# A nanobody against a SpoVG family protein

This site on a SpoVG family protein from Ignavibacteriota posed a problem of mixed chemistry. Its strands and loops set charged lysines among aromatic and aliphatic side chains. Covering nonpolar surface is generally favorable, but burying a charge without a partner is costly, and a binder had to manage both on one face.

Target sequence: MTIERMFPINNENSKVKAFFDIKTQEGIIIKGFKIIEGANGLFASVPSTKAKDDKYYDDVVFPTKEMKDKLNEMALEAYNKNHSEK

Starting nanobody (VHH): QVQLVESGGGLVQAGGSLRLSCAASRSIISDYLIGWYRQAPGKQRELVADILPTGESQYADSVKGRFTIARDNAKNTAYLQMNSLKPEDTAVYYCNAYNLDDGNVELWGQGTQVTVSS

Computed backbone of the complex, before any changes:
């Protein structure tokens, strides 16, 4: 799993800092990921959709904490590399 | 216009608890990243807790384990449960709602004062 493309947002007031896509080992591209500035720093959020019960549910599930932590690591590394190289 | 109204602030002794509420004037809170900010006199406003539309939440290290953010979409309200309050928690607390899909939509409440006496 790799970061396919990173789209930084050039608005300091935006809580969404970037959109990004991932590419699976099989070559599938999954879109709609975000980097968000939250209360404990930047984190990655997965695509989600509002269901009939008015609640949002993840469209892409990383079923273990290890997998979610790896997603965060990869996304933040890619984001910081693009941001710091300016 | 949509408005956010905070309530539940007040004076409390150290070690006490308060529950802040953030009510929206329209049924929209389910679509938003909800954040609680606080600002003490002479300090910058800081984000202490937030909750995604999915219910996933984040906390600043200074409040982790003591504060709990929640949303109740049926009541169009978000909450901040503040336990084990310290004098350092004294601030005006603001509710914020941010649309993750349309970064031009952000709402702020007027603030509610929390004062923690030693």
């Amino acid at each position: 799993m790799t970061i396919e493309r990173m789209f930084p947002i050039n608005n300091e007031n935006s809580k969404v800092k970037a959109f990004f896509d991932i590419k699976t080992q099989e070559g599938i591209i999954i879109k709609g990921f975000k980097i968000i500035e939250g209360a404990n720093g930047l984190f990655a959020s997965v695509p989600s959709t509002k269901a009939k019960d008015d609640k949002y549910y993840d469209d892409v599930v990383f079923p273990t904490k290890e997998m979610k932590d790896k997603l965060n690591e990869m996304a933040l590394e890619a984001y910081n590399k693009n941001h710091s190289e300016k | 216009q949509v408005q956010l109204v905070e309530s539940g602030g007040g004076l409390v002794q150290a070690g006490g608890s308060l529950r802040l509420s953030c009510a929206a004037s329209r049924s929209i809170i389910s679509d938003y990243l909800i954040g609680w900010y606080r600002q003490a006199p002479g300090k910058q406003r800081e984000l202490v807790a937030d909750i995604l539309p999915t219910g996933e939440s984040q906390y600043a290290d200074s409040v982790k384990g003591r504060f709990t953010i929640a949303r109740d979409n049926a009541k169009n309200t978000a909450y901040l449960q503040m336990n084990s309050l310290k004098p350092e928690d004294t601030a005006v607390y603001y509710c914020n709602a941010y649309n993750l899909d349309d970064g031009n939509v952000e709402l702020w409440g007027q603030g509610t004062q929390v004062t923690v006496s030693s």

Nothing was measured at the bench, and every structure and outcome here came from a predictive model. Residues are numbered sequentially along each chain rather than by an antibody scheme. Mutations always refer to the binder, and each trial was built on and compared with the best design so far, called the reference.

In the starting model, CDR1 met target K50 and Y56, while CDR2 lay against target Y56, F43 and the G38–A39 loop. CDR3 reached target S14, K15, V16, K34 and I36. Binder framework residues Y37 and L47 touched target K15 and G38–A39, respectively.

## The CDR1 and CDR3 edges

Trial 1 introduced S30Y in CDR1, and the design ranked worse. Serine had hydrogen-bonded to target K50, whereas tyrosine packed against target K50 and D54. A ring was probably a poor exchange for a small hydrogen-bonding group beside these charged residues, so S30 stayed.

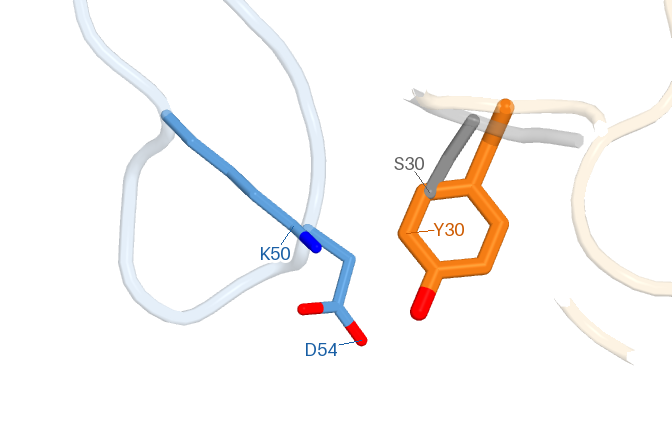
S30Y beside target K50 and D54, with the old side chain in gray, the new one in orange and target residues in blue. In every panel, a dashed line is a polar contact in that particular model; the text counts only contacts that most of the models share.

Trial 2 made G103I in CDR3, and predicted affinity was higher. Glycine had no consistent contact, but isoleucine rested on target V16, plausibly covering nonpolar surface that had gone unused. Farther away, binder P53 gained a backbone-to-backbone hydrogen bond with target Y56, and framework N73 gained a hydrogen bond to the backbone of target D54. The benefit may therefore have included a better seating of the whole nanobody. This design became the reference.

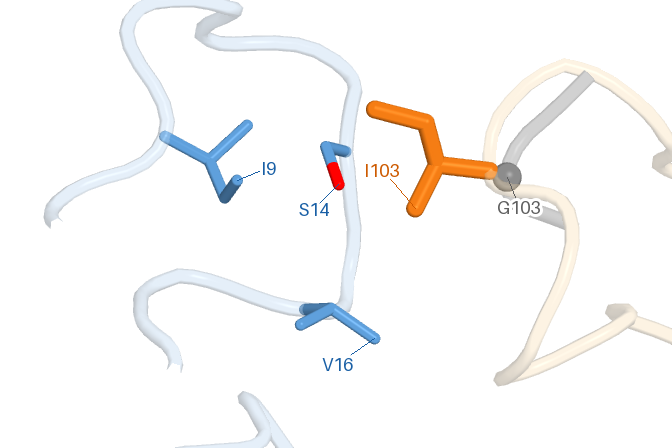
G103I with target I9, S14 and V16.

## CDR1 and CDR2 around target Y56

With P53F in CDR2, trial 3 came out far behind in the prediction. Proline had packed on target Y56 while hydrogen-bonding to it through the backbone. The phenylalanine variant could not be placed reliably on the target, so no new contacts could be read. It may have crowded Y56 or changed a loop shape that proline had supported.

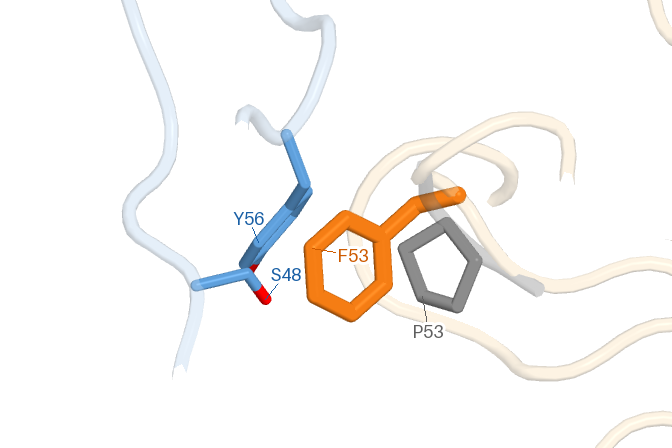
P53F near target S48 and Y56, with the variant laid onto the earlier design's pose.

Trial 4 tested P53I, which was expected to be a much weaker binder. Again, the proline contacts with target Y56 gave way to an uncertain binding mode. Neither an aromatic nor a branched hydrophobe had replaced proline here, suggesting that fit or backbone geometry mattered more than added nonpolar surface. The reference was unchanged.

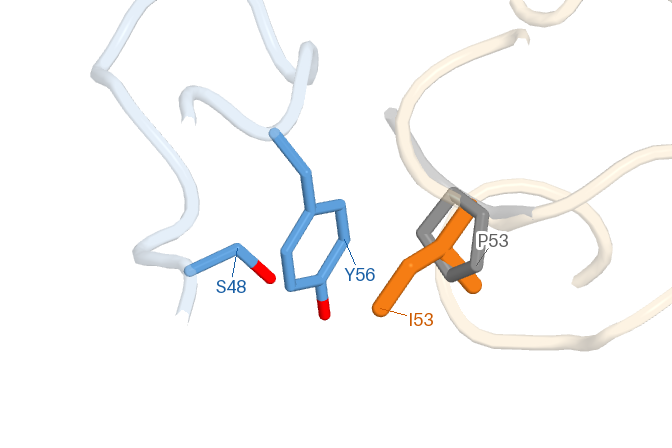
P53I with target S48 and Y56.

Trial 5 combined D31Y/L52N and ranked far worse. In CDR1, D31 had formed a salt bridge with target K50 and a hydrogen bond to target Y56. In CDR2, L52 had packed on target F43. The pair removed a complementary charge and put a polar amide in place of a hydrophobic contact, and no dependable complex emerged. Either mutation could have been responsible.

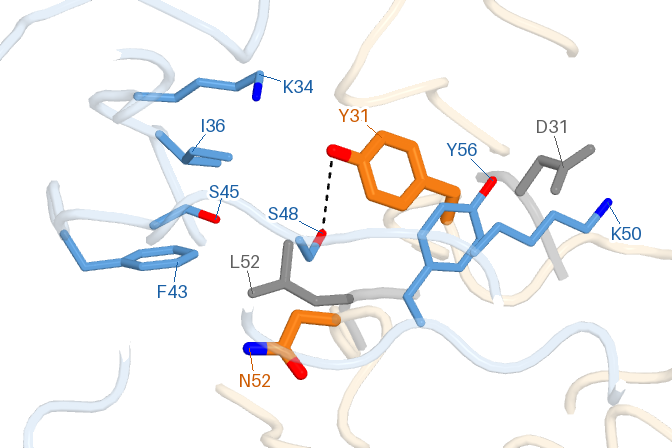
D31Y/L52N among target K34, I36, F43, S45, S48, K50 and Y56.

Trial 6 changed only one of those positions, with D31M, and predicted affinity was far lower. The model found no convincing placement. Methionine could neither pair with the charge of target K50 nor match the hydrogen bonding of aspartate to target Y56. This single mutation suggested that the carboxylate was an anchor, and D31 was retained.

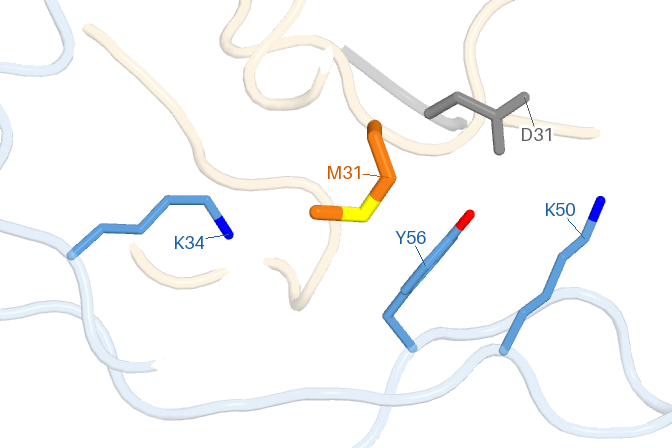
D31M with target K34, K50 and Y56.

The CDR2 mutations of trial 7, P53R/G55D/S57T, gave a design that was superior by the score. Binder position 55 went from no lasting contact to packing and a salt bridge with target K55. Arginine at 53 preserved the packing and backbone hydrogen bond with target Y56, although it brought a positive charge close to target K34. Proline was thus not indispensable, at least in this combination. Neither serine nor threonine at 57 engaged the target consistently.

Elsewhere, binder T54 gained packing on target Y57, and binder I103 on target I9. The new salt bridge was a plausible source of the gain, but no mutation was tested separately. All three passed into the reference.

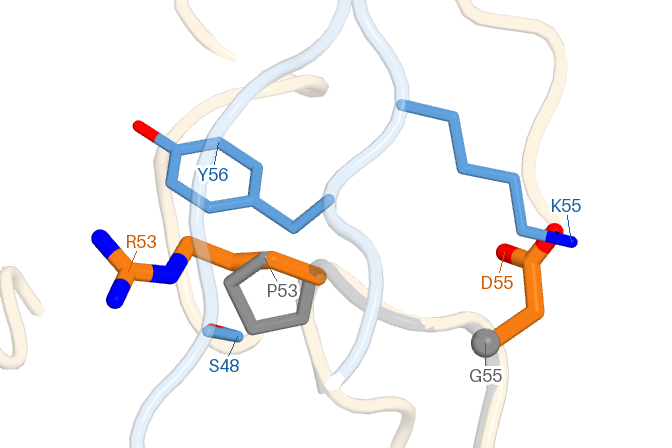
P53R and G55D with target S48, K55 and Y56.

## The faces around target V16, I36 and F43

Trial 8 brought together L33Y/Y98F/L100V and was far inferior by the score. In CDR1, L33 had only grazed target K15 and I36, while tyrosine packed on I36 and hydrogen-bonded to target S45. In CDR3, Y98 had hydrogen-bonded to target S14 and the K15 backbone. Phenylalanine lost both bonds, though it still packed on K15 and also met target V16. Shortening binder L100 to valine moved its packing from target I36 to V16 and K34.

Binder R53 also gained a hydrogen bond to target Y56 and no longer sat near target K34. The lost Y98 bonds may have outweighed these additions, but the three mutations could not be separated, and none was kept.

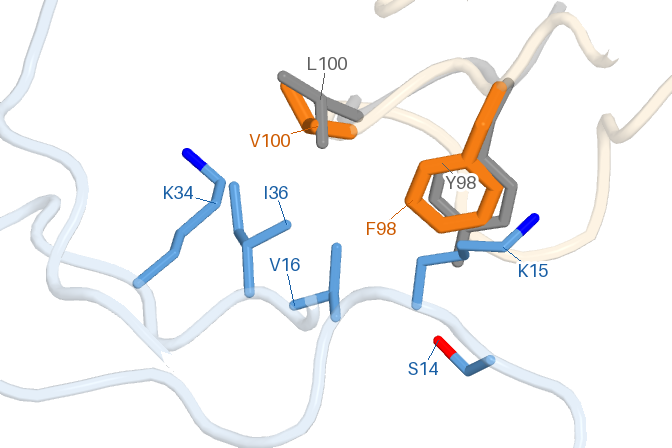
Y98F and L100V with target S14, K15, V16, K34 and I36.

Trial 9 made Q58N in CDR2, and predicted affinity was about the same. Glutamine had packed on target F43, whereas the shorter asparagine only brushed target A39, N40 and F43. Binder Y98 meanwhile gained packing on target S14. The contact at 58 seemed either minor or easily offset, and the reference kept glutamine.

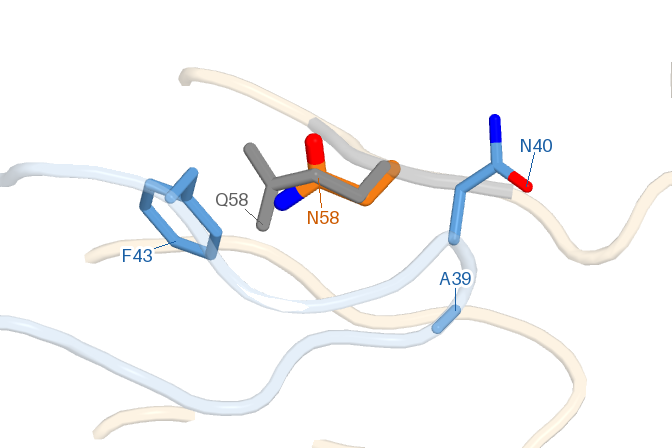
Q58N near target A39, N40 and F43.

D31L/L100R/I103L, in trial 10, came out far behind in the prediction. The reference had paired D31 with target K50 and Y56, L100 with target I36, and I103 with target I9 and V16. The variant had no trustworthy orientation on the target. Given trial 6, losing aspartate might have been enough, although arginine also looked ill-suited to nonpolar I36. The effect of I103L remained unknown.

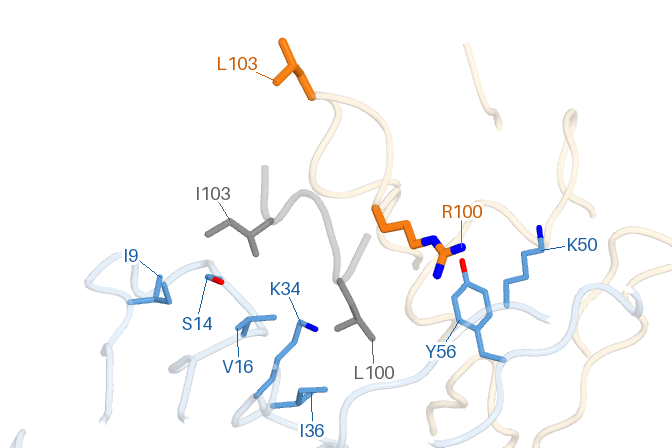
L100R and I103L near target I9, S14, V16, K34, I36, K50 and Y56, with the variant superimposed on the earlier design's pose.

Trial 11 tested I103E, which ranked about level with the reference. Glutamate exchanged the packing on target I9 and V16 for a hydrogen bond to target S14, and binder Y37 lost its packing on target K15. Position 103 therefore did not seem to require a hydrophobe. Read alongside trial 2, this suggested that a side chain able to reach the target loop could serve through either kind of contact. Isoleucine stayed.

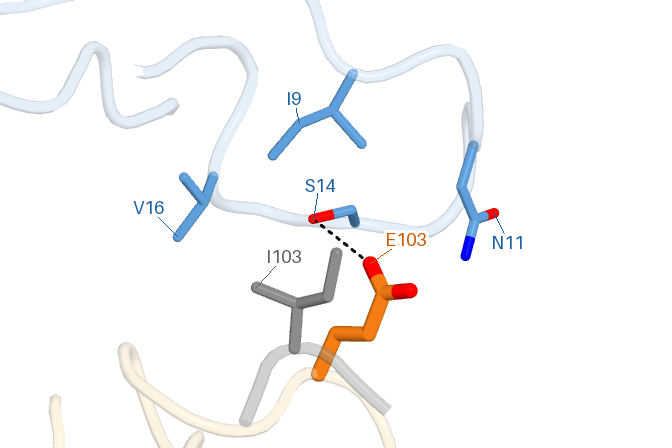
I103E with target I9, N11, S14 and V16.

## CDR2 and its neighboring loops

Trial 12 introduced L52I/R53L/D55S, and the design was expected to be a far weaker binder. Isoleucine at 52 still packed on target F43. Leucine at 53 kept the packing on target Y56 and removed the like-charge approach to target K34, but lost the backbone hydrogen bond. Serine at 55 gave up both the salt bridge and the packing with target K55. Those polar losses offered a likely explanation, though their shares were unresolved. The mutations were dropped.

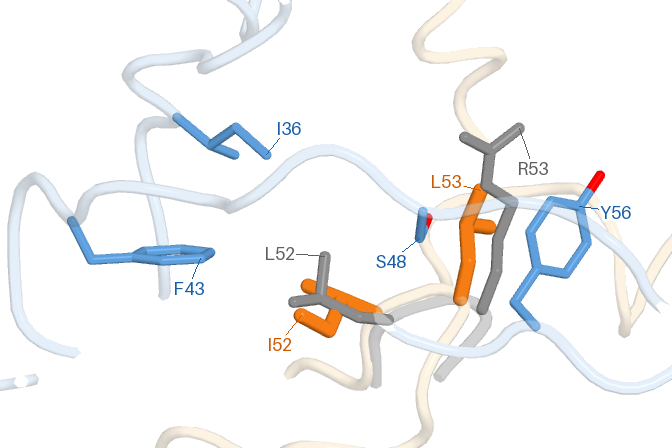
R53L and L52I with target I36, F43, S48 and Y56.

For L52V/T54D/Y98N in trial 13, predicted affinity was much lower. L52 had packed on target F43, T54 on target Y56 and Y57, and Y98 had held target S14 and K15. The model could not settle on a complex for the variant. Shorter side chains at 52 and 98 may have fallen short of their partners, and a charge at 54 may have sat poorly against aromatic rings.

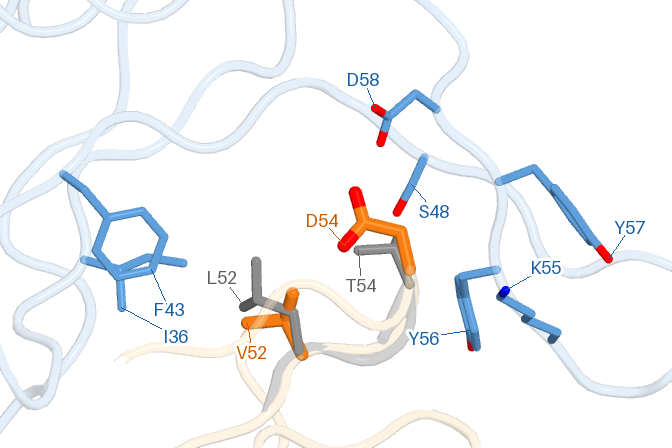
T54D and L52V near target I36, F43, S48, K55, Y56, Y57 and D58, with the variant overlaid on the earlier design's pose.

Trial 14 carried L52F/Y98T/L100Q and ranked far worse. It enlarged the side chain facing target F43, removed the ring and long reach that had served target S14 and K15, and made the partner of target I36 polar. With no reliable structure, the contacts could not identify which change mattered. The reference again stood.

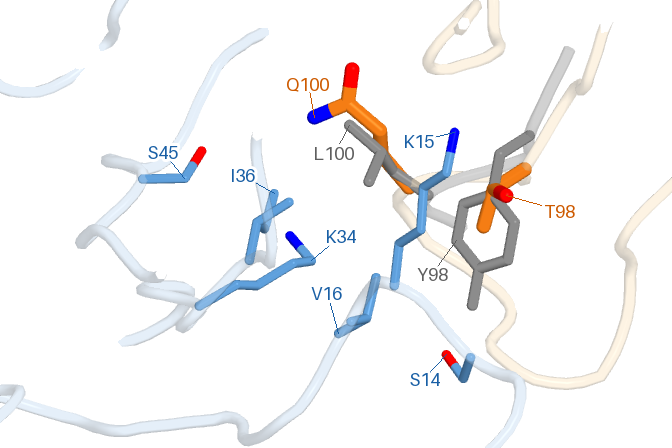
Y98T and L100Q with target S14, K15, V16, K34, I36 and S45.

Trial 15 paired R53P/N104D and came out ahead in the prediction. Restoring proline kept the packing and backbone hydrogen bond with target Y56 while removing the positive charge near target K34. In CDR3, asparagine at 104 had made no regular contact, and aspartate only just reached target N11. Binder D31 gained packing on target Y56 and binder D50 on target G38, while binder Y37 lost packing on target K15. Relief of repulsion may have helped, as might an added negative charge near a lysine-rich surface. Both mutations entered the reference without either being isolated.

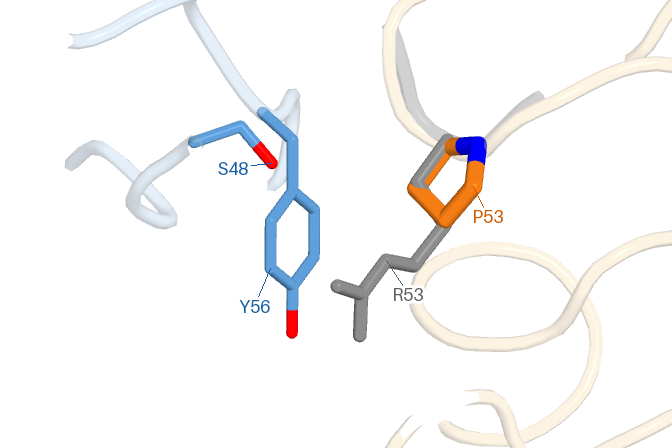
R53P with target S48 and Y56.

With S30Y/D50W/L100W, trial 16 was far inferior by the score. S30 had by then only skimmed target K50, D54 and Y56. Binder D50, in CDR2, had packed on target G38 and hydrogen-bonded to the A39 backbone, while L100 had covered target I36. The variant yielded no credible binding mode. Three large rings may have prevented a close approach, and S30Y alone had already been unfavorable in an earlier background. None was adopted.

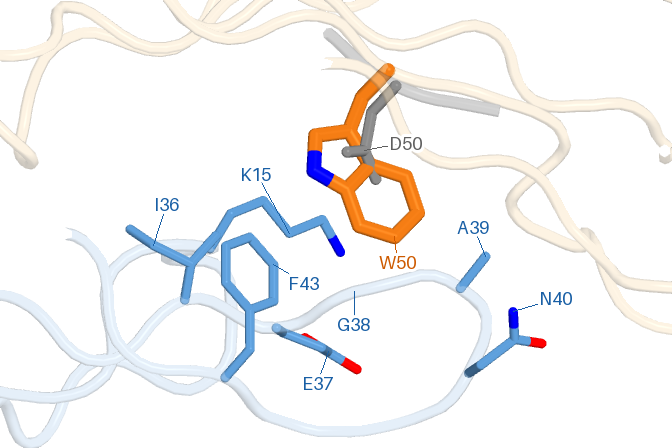
D50W with target K15, I36, E37, G38, A39, N40 and F43.

## The whole interface

The best design was that of trial 15, which differed from the start by G55D/S57T/G103I/N104D. It ranked far better than the starting nanobody, and its interface was modelled with confidence. That model also showed a salt bridge between binder E56 and target K68, on a helix.

Final sequence: QVQLVESGGGLVQAGGSLRLSCAASRSIISDYLIGWYRQAPGKQRELVADILPTDETQYADSVKGRFTIARDNAKNTAYLQMNSLKPEDTAVYYCNAYNLDDIDVELWGQGTQVTVSS

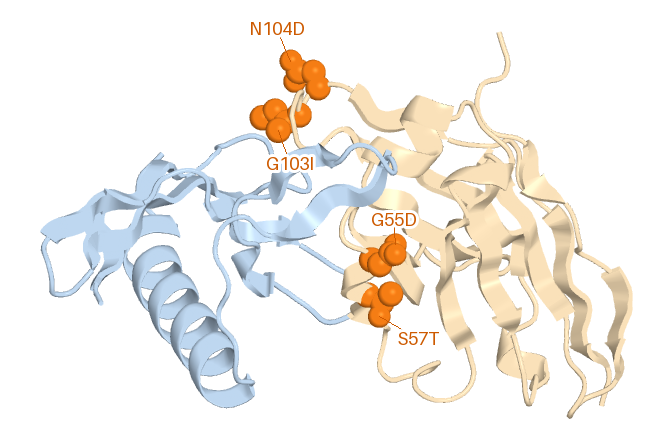
The final complex, with the target in pale blue, the binder in pale orange and the side chains that differ from the start as orange spheres.

The predictions favored acidic partners for the target's lysines, most clearly binder D31 against target K50. Binder D55 against target K55 fitted the same pattern, though it was changed only in combinations. Target Y56 was best served by binder P53, with its packing and backbone hydrogen bond, alongside binder T54.

They also favored keeping leucines at binder 52 and 100 against target F43 and I36, tyrosine at 98 for hydrogen bonds to target S14 and K15, and aspartate at 50 against the target G38–A39 loop. That evidence came from grouped mutations. Binder 103 benefited from a side chain that reached the target, with isoleucine and glutamate comparable, and binder 58 tolerated a shorter amide.

The changes to avoid, by these predictions, were loss of the acid at binder 31, bulky hydrophobes at 53 and tyrosine at 30. More generally, the models disfavored designs that traded established hydrogen bonds or salt bridges for extra nonpolar bulk.